User: The target is the Death on curing protein from Enterobacterales: MIYFLSSQDIIGIHQRMIVAYGGLAGYADPGRIESMATRILNRHIYEGEDDIYILAAAYLLAIARGHCFNDANKRTAFASTALFLRRNGILLRFSPIHEQLTVSAAQGSLDVWHIAEALKQST

The starting nanobody, numbered sequentially along its chain, is: EVQLVESGGGLVQPGGSLRLSCAASGFSISDYPHSWVRQAPGKGLEWIGRIDPDGSTSYNPSLESLVTISRDNSKNTLYLQMNSLRAEDTATYYCARIDIPGFDVENVTLYWGQGTTVTVSS

Structure prediction before any mutation:
């Protein structure tokens, strides 16, 4: 069984990032966050995606690029991805490439397969 | 037991100044980063600034000219100095200890005080 993140999980991570690191709190539309989380779940349920690293990369890409929050989208994206992997029994080791990976994802220069491979190499 | 207790709030006139305190017990304030945040009635949290273990500070750019964060390690107390107060600064003000175990950002844990209320009114 794969354990997915709720929109509340992602919003809670975002609030912690703002309090810890600063930035403008809040989000324009909580429905957008919920729709993003649902799309990732549906990738598993309806499209048959079982690769935990592809699903993790989907969180990273969607949150980093999605502009769900007023600020701290990149930091929230990585923290959410790390939480998803840990809920599924996978611990990411710290790596300097994670910052570059998240920046590249936010810029649209990497796809989910490249992100997934980079995450796998960090475990 | 980790505790943070904010004090120094109250009624202040527009244009006035106020210094809030955050007294810590159960740990040394110089060992952890701390943030000041506030919440106006019916609004979400707003980050004011942060002080790190080495004493360096960072601020919300929209508030930077109006606030100063400091600490007194011998009293184990953090301070928030606020100047040129306006009605929009009416809020409950909180200090928060920030725990980041190792470099694992998804495990950020916050320890909050109960808050102190500032009302800016003529």
């Amino acid at each position: 069984m794969i354990y997915f993140l709720s929109s509340q999980d992602i919003i809670g991570i975002h609030q912690r990032m703002i309090v810890a690191y600063g930035g403008l709190a809040g989000y324009a539309d909580p429905g957008r966050i919920e729709s993003m989380a649902t799309r990732i779940l549906n990738r598993h349920i309806y499209e048959g995606e079982d690769d935990i690293y592809i699903l993790a990369a989907a969180y990273l890409l969607a949150i980093a690029r999605g502009h769900c929050f007023n600020d701290a989208n990149k930091r929230t994206a990585f923290a959410s991805t790390a939480l998803f992997l840990r809920r599924n029994g996978i611990l990411l080791r710290f790596s300097p490439i994670h910052e570059q990976l998240t920046v590249s994802a936010a810029q649209g220069s990497l796809d989910v397969w490249h992100i997934a491979e980079a995450l796998k190499q960090s475990t | 037991e980790v505790q943070l207790v904010e004090s120094g709030g109250g009624l202040v006139q527009p244009g006035g100044s106020l210094r809030l305190s955050c007294a810590a017990s159960g740990f040394s304030i110089s060992d952890y980063p701390h943030s000041w945040v506030r919440q106006a009635p019916g609004k979400g949290l707003e980050w004011i600034g942060r002080i790190d273990p080495d004493g360096s500070t960072s601020y919300n750019p929209s508030l930077e000219s109006l606030v100063t964060i400091s600490r007194d390690n011998s009293k184990n107390t953090l301070y928030l100095q606020m100047n040129s107060l306006r009605a929009e600064d009416t809020a409950t003000y909180y200090c928060a200890r920030i725990d980041i175990p190792g470099f694992d950002v998804e495990n950020v844990t916050l320890y909050w005080g109960q808050g102190t209320t500032v009302t800016v009114s003529s």

Reply: Every structure and effect described here comes from a computed prediction, not a measurement.

User: Does binding go up, go down or stay flat with L110W in the binder?

Reply: Down, by prediction. L110, in the binder's CDR3 loop, rests against target R16 and V19. With tryptophan there is no reliably placed complex, so it is only an inference that the ring is too bulky. The start remains the running best.

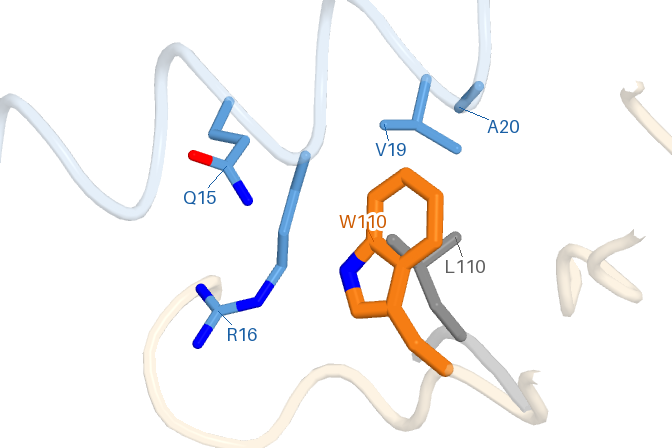
L110W is laid onto the earlier pose, with the old side chain gray, the new one orange and target Q15, R16, V19 and A20 blue. Each close-up shows one of several predicted models, with close polar atoms joined by dashes; the text goes by what most predictions agree on, which may be fewer bonds.

User: Would the binder hold on more firmly with V108T/L110Y?

Reply: No, it is predicted to hold less firmly. Binder V108 touches target M17, while L110 covers target R16 and V19. Both substitutions add a hydroxyl to largely nonpolar contacts, which may be unfavorable, but the variant's placement is uncertain and neither can be blamed alone.

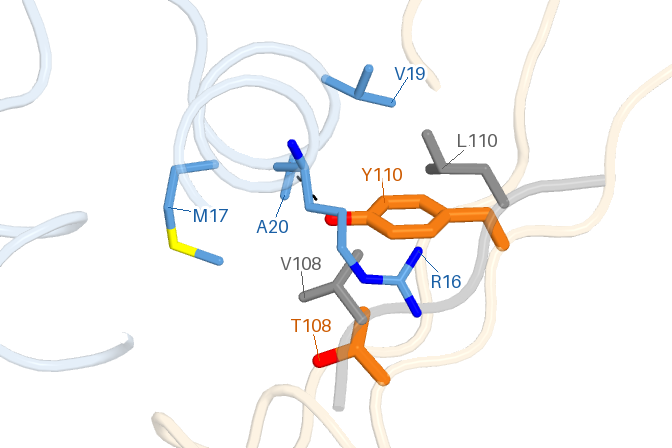
V108T/L110Y is shown with target R16, M17, V19 and A20.

User: What does F103G do to the strength of the complex?

Reply: It strengthens the modelled complex. F103 in CDR3 only grazes target F94, and glycine makes no lasting contact, though binder framework residue W47 now reaches target I18. Glycine's flexibility may let the loop settle better, but the contacts do not establish that. F103G is carried into the running best.

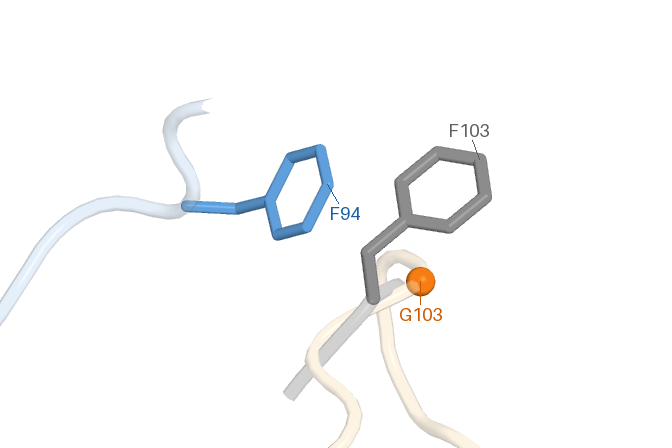
F103G is shown with target F94.

User: Is R50W likely to make the binder stickier?

Reply: No, it is expected to be far less sticky. R50 in CDR2 hydrogen-bonds to the backbone of target A20, and the tryptophan variant finds no dependable binding position. A rigid ring probably cannot replace arginine's long, flexible hydrogen-bond donor.

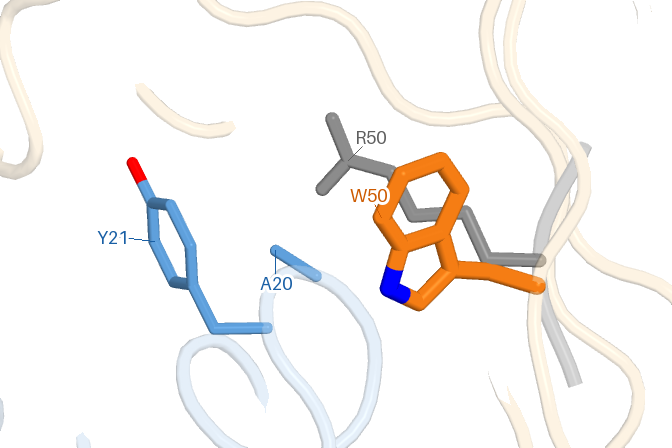
R50W is shown with target A20 and Y21.

User: Should S35W count as a gain-of-binding variant?

Reply: No, the predicted loss is large. S35 in CDR1 sits against target V19 and hydrogen-bonds to its backbone. The variant cannot be placed with confidence, plausibly because a space that suits serine has no room for tryptophan.

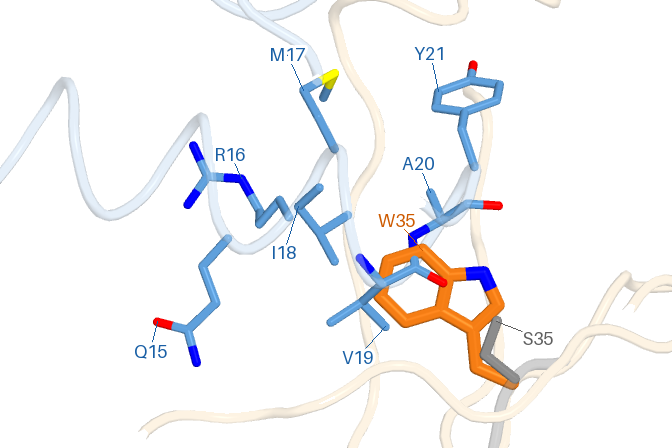
S35W is laid onto the earlier pose beside target Q15 through Y21.

User: Is I98K/I100Y beneficial, detrimental or neutral?

Reply: Strongly detrimental, as computed. In CDR3, I98 meets target A20 and I100 meets target Y21. No trustworthy arrangement emerges for the variant. Burying lysine's charge or fitting in a larger ring could each be costly, and their effects cannot be separated.

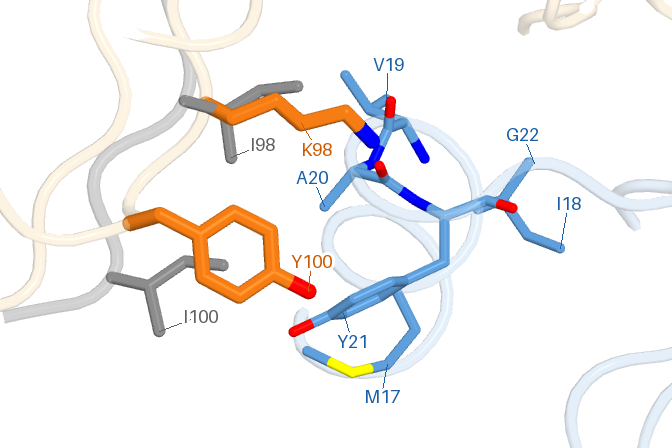
I98K/I100Y is laid onto the earlier pose beside target M17 through G22.

User: Up, down or flat for E106Y?

Reply: Predicted binding goes up. E106 in CDR3 touches target A82 and forms a salt bridge with target R86. Tyrosine instead lies against target R75, F78, A79 and F94, suggesting that covering this largely nonpolar patch is worth more than the charge pair.

Nearby, binder V105 trades its packing against target Y21 and F78 for a backbone hydrogen bond to Y21. Binder V108 gains contact with that same tyrosine, and binder N107 loses a hydrogen bond to target R86. E106Y joins F103G in the running best.

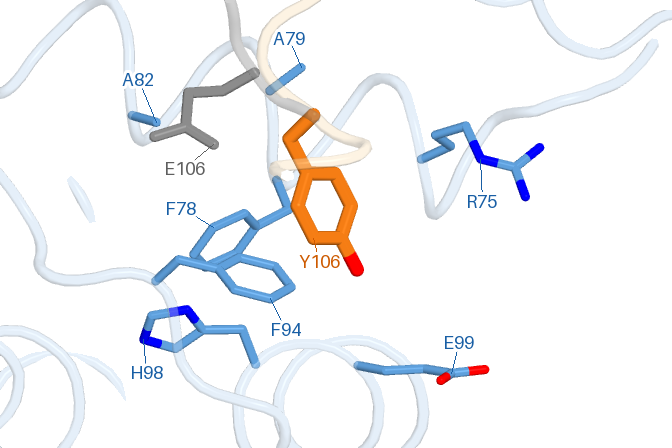
E106Y is shown with target R75, F78, A79, A82, F94, H98 and E99.

User: Would Y106M give a firmer hold?

Reply: No, the modelled hold is looser. Methionine keeps target F78 and F94 and adds A82, but gives up R75 and A79. Binder V105 goes back to touching target Y21 without the hydrogen bond, and binder V108 leaves target A20 and Y21. Being hydrophobic seems insufficient here, and tyrosine's broad ring may also help position the loop.

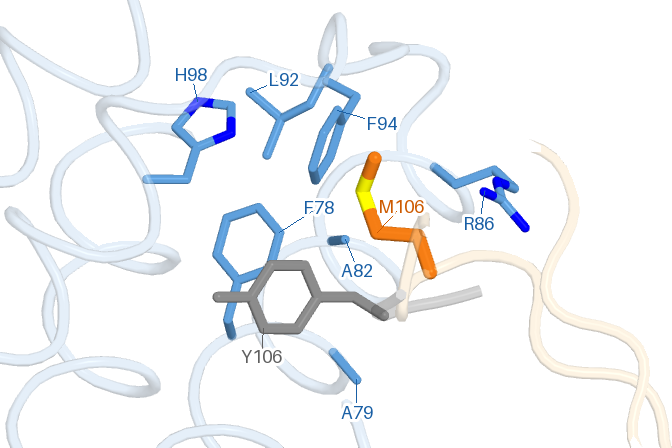
Y106M is shown with target F78, A79, A82, R86, L92, F94 and H98.

User: How does D52S change the strength of the complex?

Reply: Nothing notable is predicted. Neither aspartate nor serine at this CDR2 position keeps in contact with the target, which fits the flat result. The running best stays F103G/E106Y.

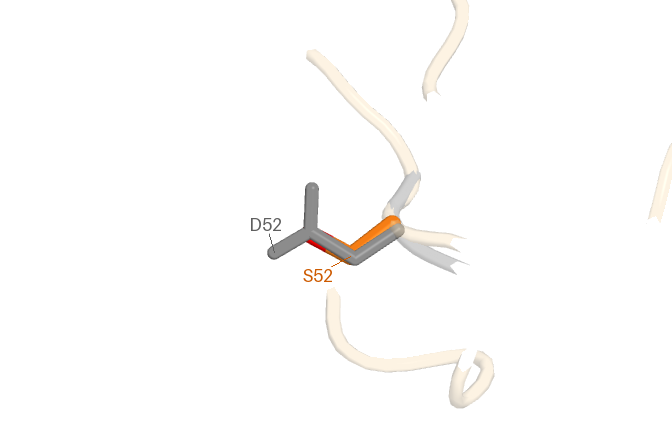
D52S is shown with no target residue near enough to draw.

User: Is the binder likely to be stickier with V105N?

Reply: No, predicted binding is about unchanged. This CDR3 position keeps its backbone hydrogen bond to target Y21 with either residue, probably because that bond does not rely on the binder's side chain. V105N is not kept.

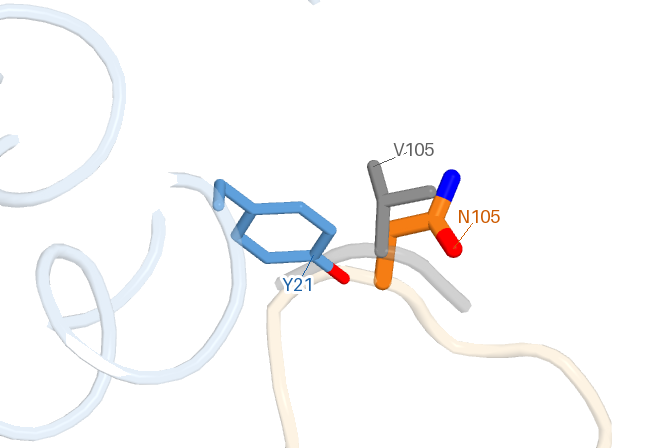
V105N is shown with target Y21.

User: Does V108M gain binding?

Reply: No, it loses binding in the prediction. Binder V108 fits against target M17, A20 and Y21, and methionine also reaches R16. Binder W47 gains a hydrogen bond to the backbone of target V19, and binder Y106 picks up target A82 but loses R75. Meanwhile, target Y21 loses its contact with binder I100 and its hydrogen bond with binder V105. The longer side chain may push its neighbors out of place.

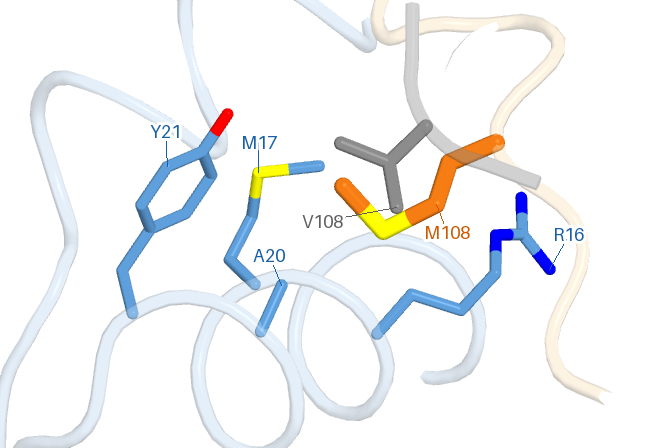
V108M is shown with target R16, M17, A20 and Y21.

User: Which label fits D52S/V105P: beneficial, detrimental or neutral?

Reply: Beneficial, as modelled. Binder position 52 still has no stable target contact, while P105 retains the backbone hydrogen bond to target Y21 and adds contact with target F94. Since D52S alone is neutral, proline is the likelier cause, perhaps also by stiffening CDR3 in a suitable shape. Both substitutions enter the running best.

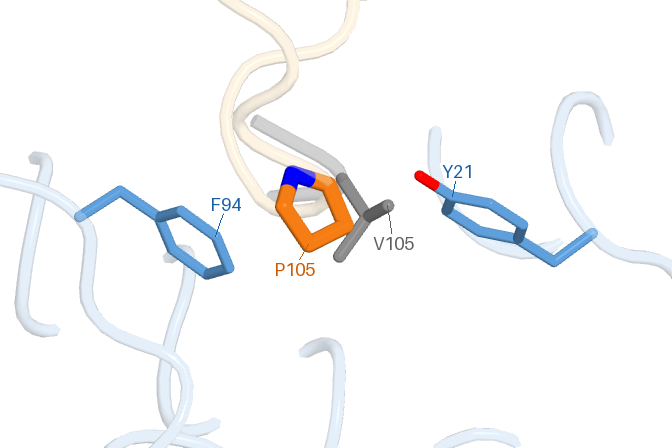
V105P is shown with target Y21 and F94.

User: Does P105W/Y106L send binding up, send it down or leave it flat?

Reply: Sharply down, by prediction. Tryptophan touches target M17, Y21, R75, F78, A79 and F94, but lacks the backbone hydrogen bond seen with proline. Leucine reaches only target F78 and A82, and binder V108 loses target A20 and Y21. Tryptophan appears to take over the patch that binder Y106 covers, at a cost to the loop's fit, though neither substitution is isolated.

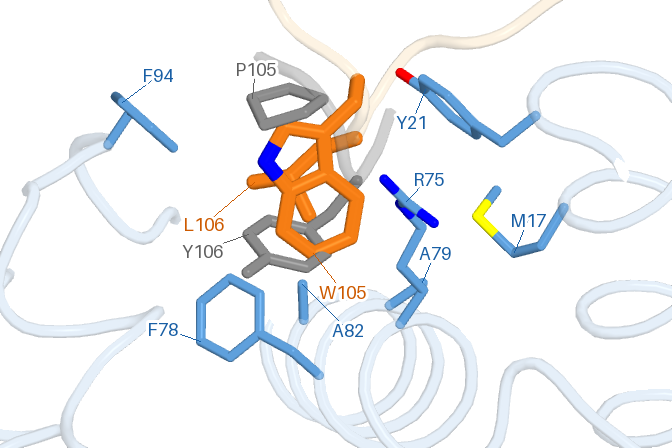
P105W/Y106L is shown with target M17, Y21, R75, F78, A79, A82 and F94.

User: Would the binder grip more firmly with Y106T/V108L?

Reply: No, a weaker grip is expected. Threonine meets target F78 and A82, losing tyrosine's contacts with target R75, A79 and F94. Leucine preserves valine's backbone hydrogen bond to target R16 and lies against target R16 and A20, but leaves M17 and Y21. Binder P105 also loses its hydrogen bond to target Y21. Either substitution, or both, could be responsible.

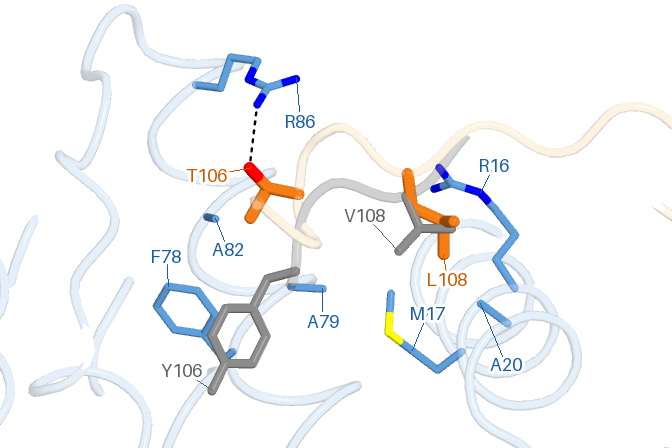
Y106T/V108L is shown with target R16, M17, A20, F78, A79, A82 and R86.

User: What does R50V do to the complex?

Reply: It weakens the predicted complex. In the running best, binder R50 hydrogen-bonds to the backbone of target A20 and Y21 and leans on Y21. Valine is short, has no side-chain donor and makes no lasting contact. Together with R50W, this suggests that both reach and hydrogen bonding matter here.

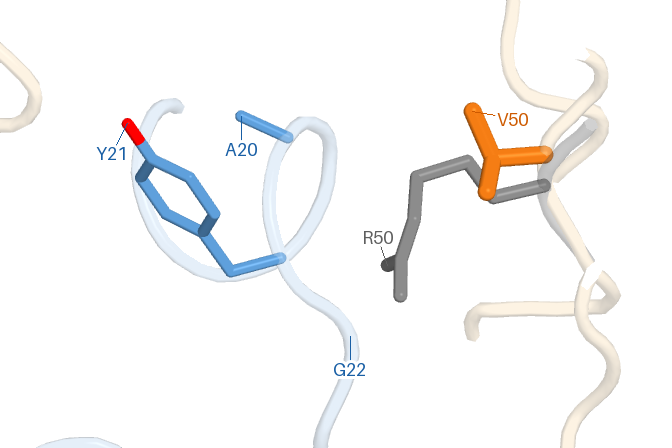
R50V is shown with target A20, Y21 and G22.

User: Is S35M likely to make the binder stickier?

Reply: No, it is predicted to be much less sticky. Methionine removes the small hydroxyl side chain that bonds to the backbone of target V19, and the complex has no well-defined arrangement. As with S35W, crowding and the lost hydrogen bond are plausible causes.

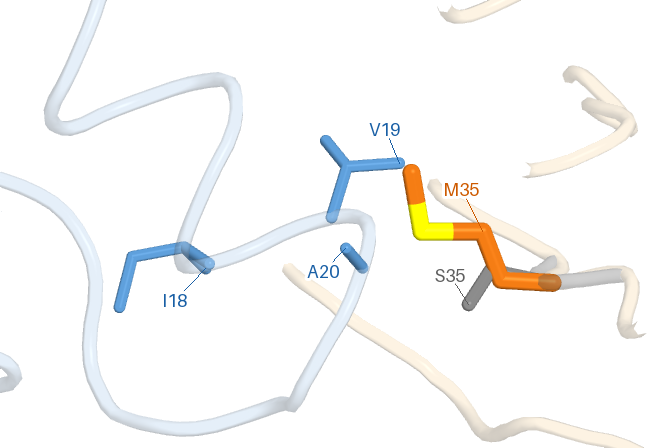
S35M is laid onto the earlier pose beside target I18, V19 and A20.

User: Which design is best overall, and what does this target want from a binder?

Reply: The best carries D52S/F103G/V105P/E106Y. It is predicted to bind far better than the start, with moderate confidence in its interface. Its sequence is: EVQLVESGGGLVQPGGSLRLSCAASGFSISDYPHSWVRQAPGKGLEWIGRISPDGSTSYNPSLESLVTISRDNSKNTLYLQMNSLRAEDTATYYCARIDIPGGDPYNVTLYWGQGTTVTVSS

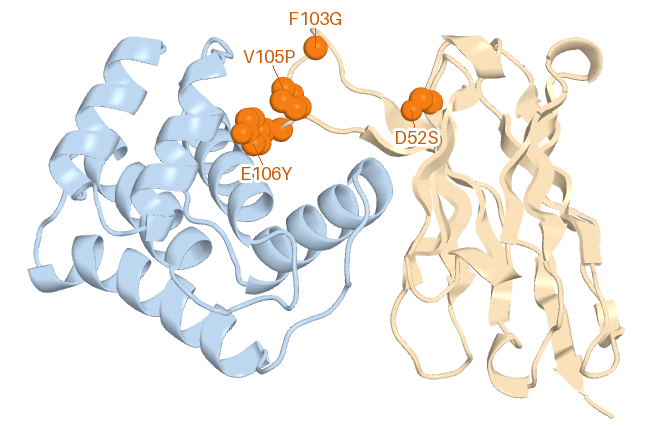
The whole final complex is shown with the target pale blue, the binder pale orange and the side chains that differ from the start as orange spheres.

The predictions favor a binder that covers two target surfaces. At the helix from Q15 to Y21, they favor a small hydrogen-bonding serine at binder position 35 and a long arginine at 50, both engaging the target backbone. Binder V37, W47, L110 and W112 surround target V19, and binder L45 touches target Q15, although the framework positions are not varied here. Modest aliphatic side chains suit binder positions 108 and 110, and apparently 98 and 100, which change only together.

At the target patch formed by R75, F78, A79 and F94, they favor tyrosine at binder position 106, even at the cost of a salt bridge, with proline at 105 and glycine at 103 in the same loop.

They disfavor bulky residues at binder position 35, tryptophan or valine at 50, larger side chains at 108 or 110, and replacing the ring at 106. Extra contacts at one position are not expected to help if they pull the rest of CDR3 away from target Y21.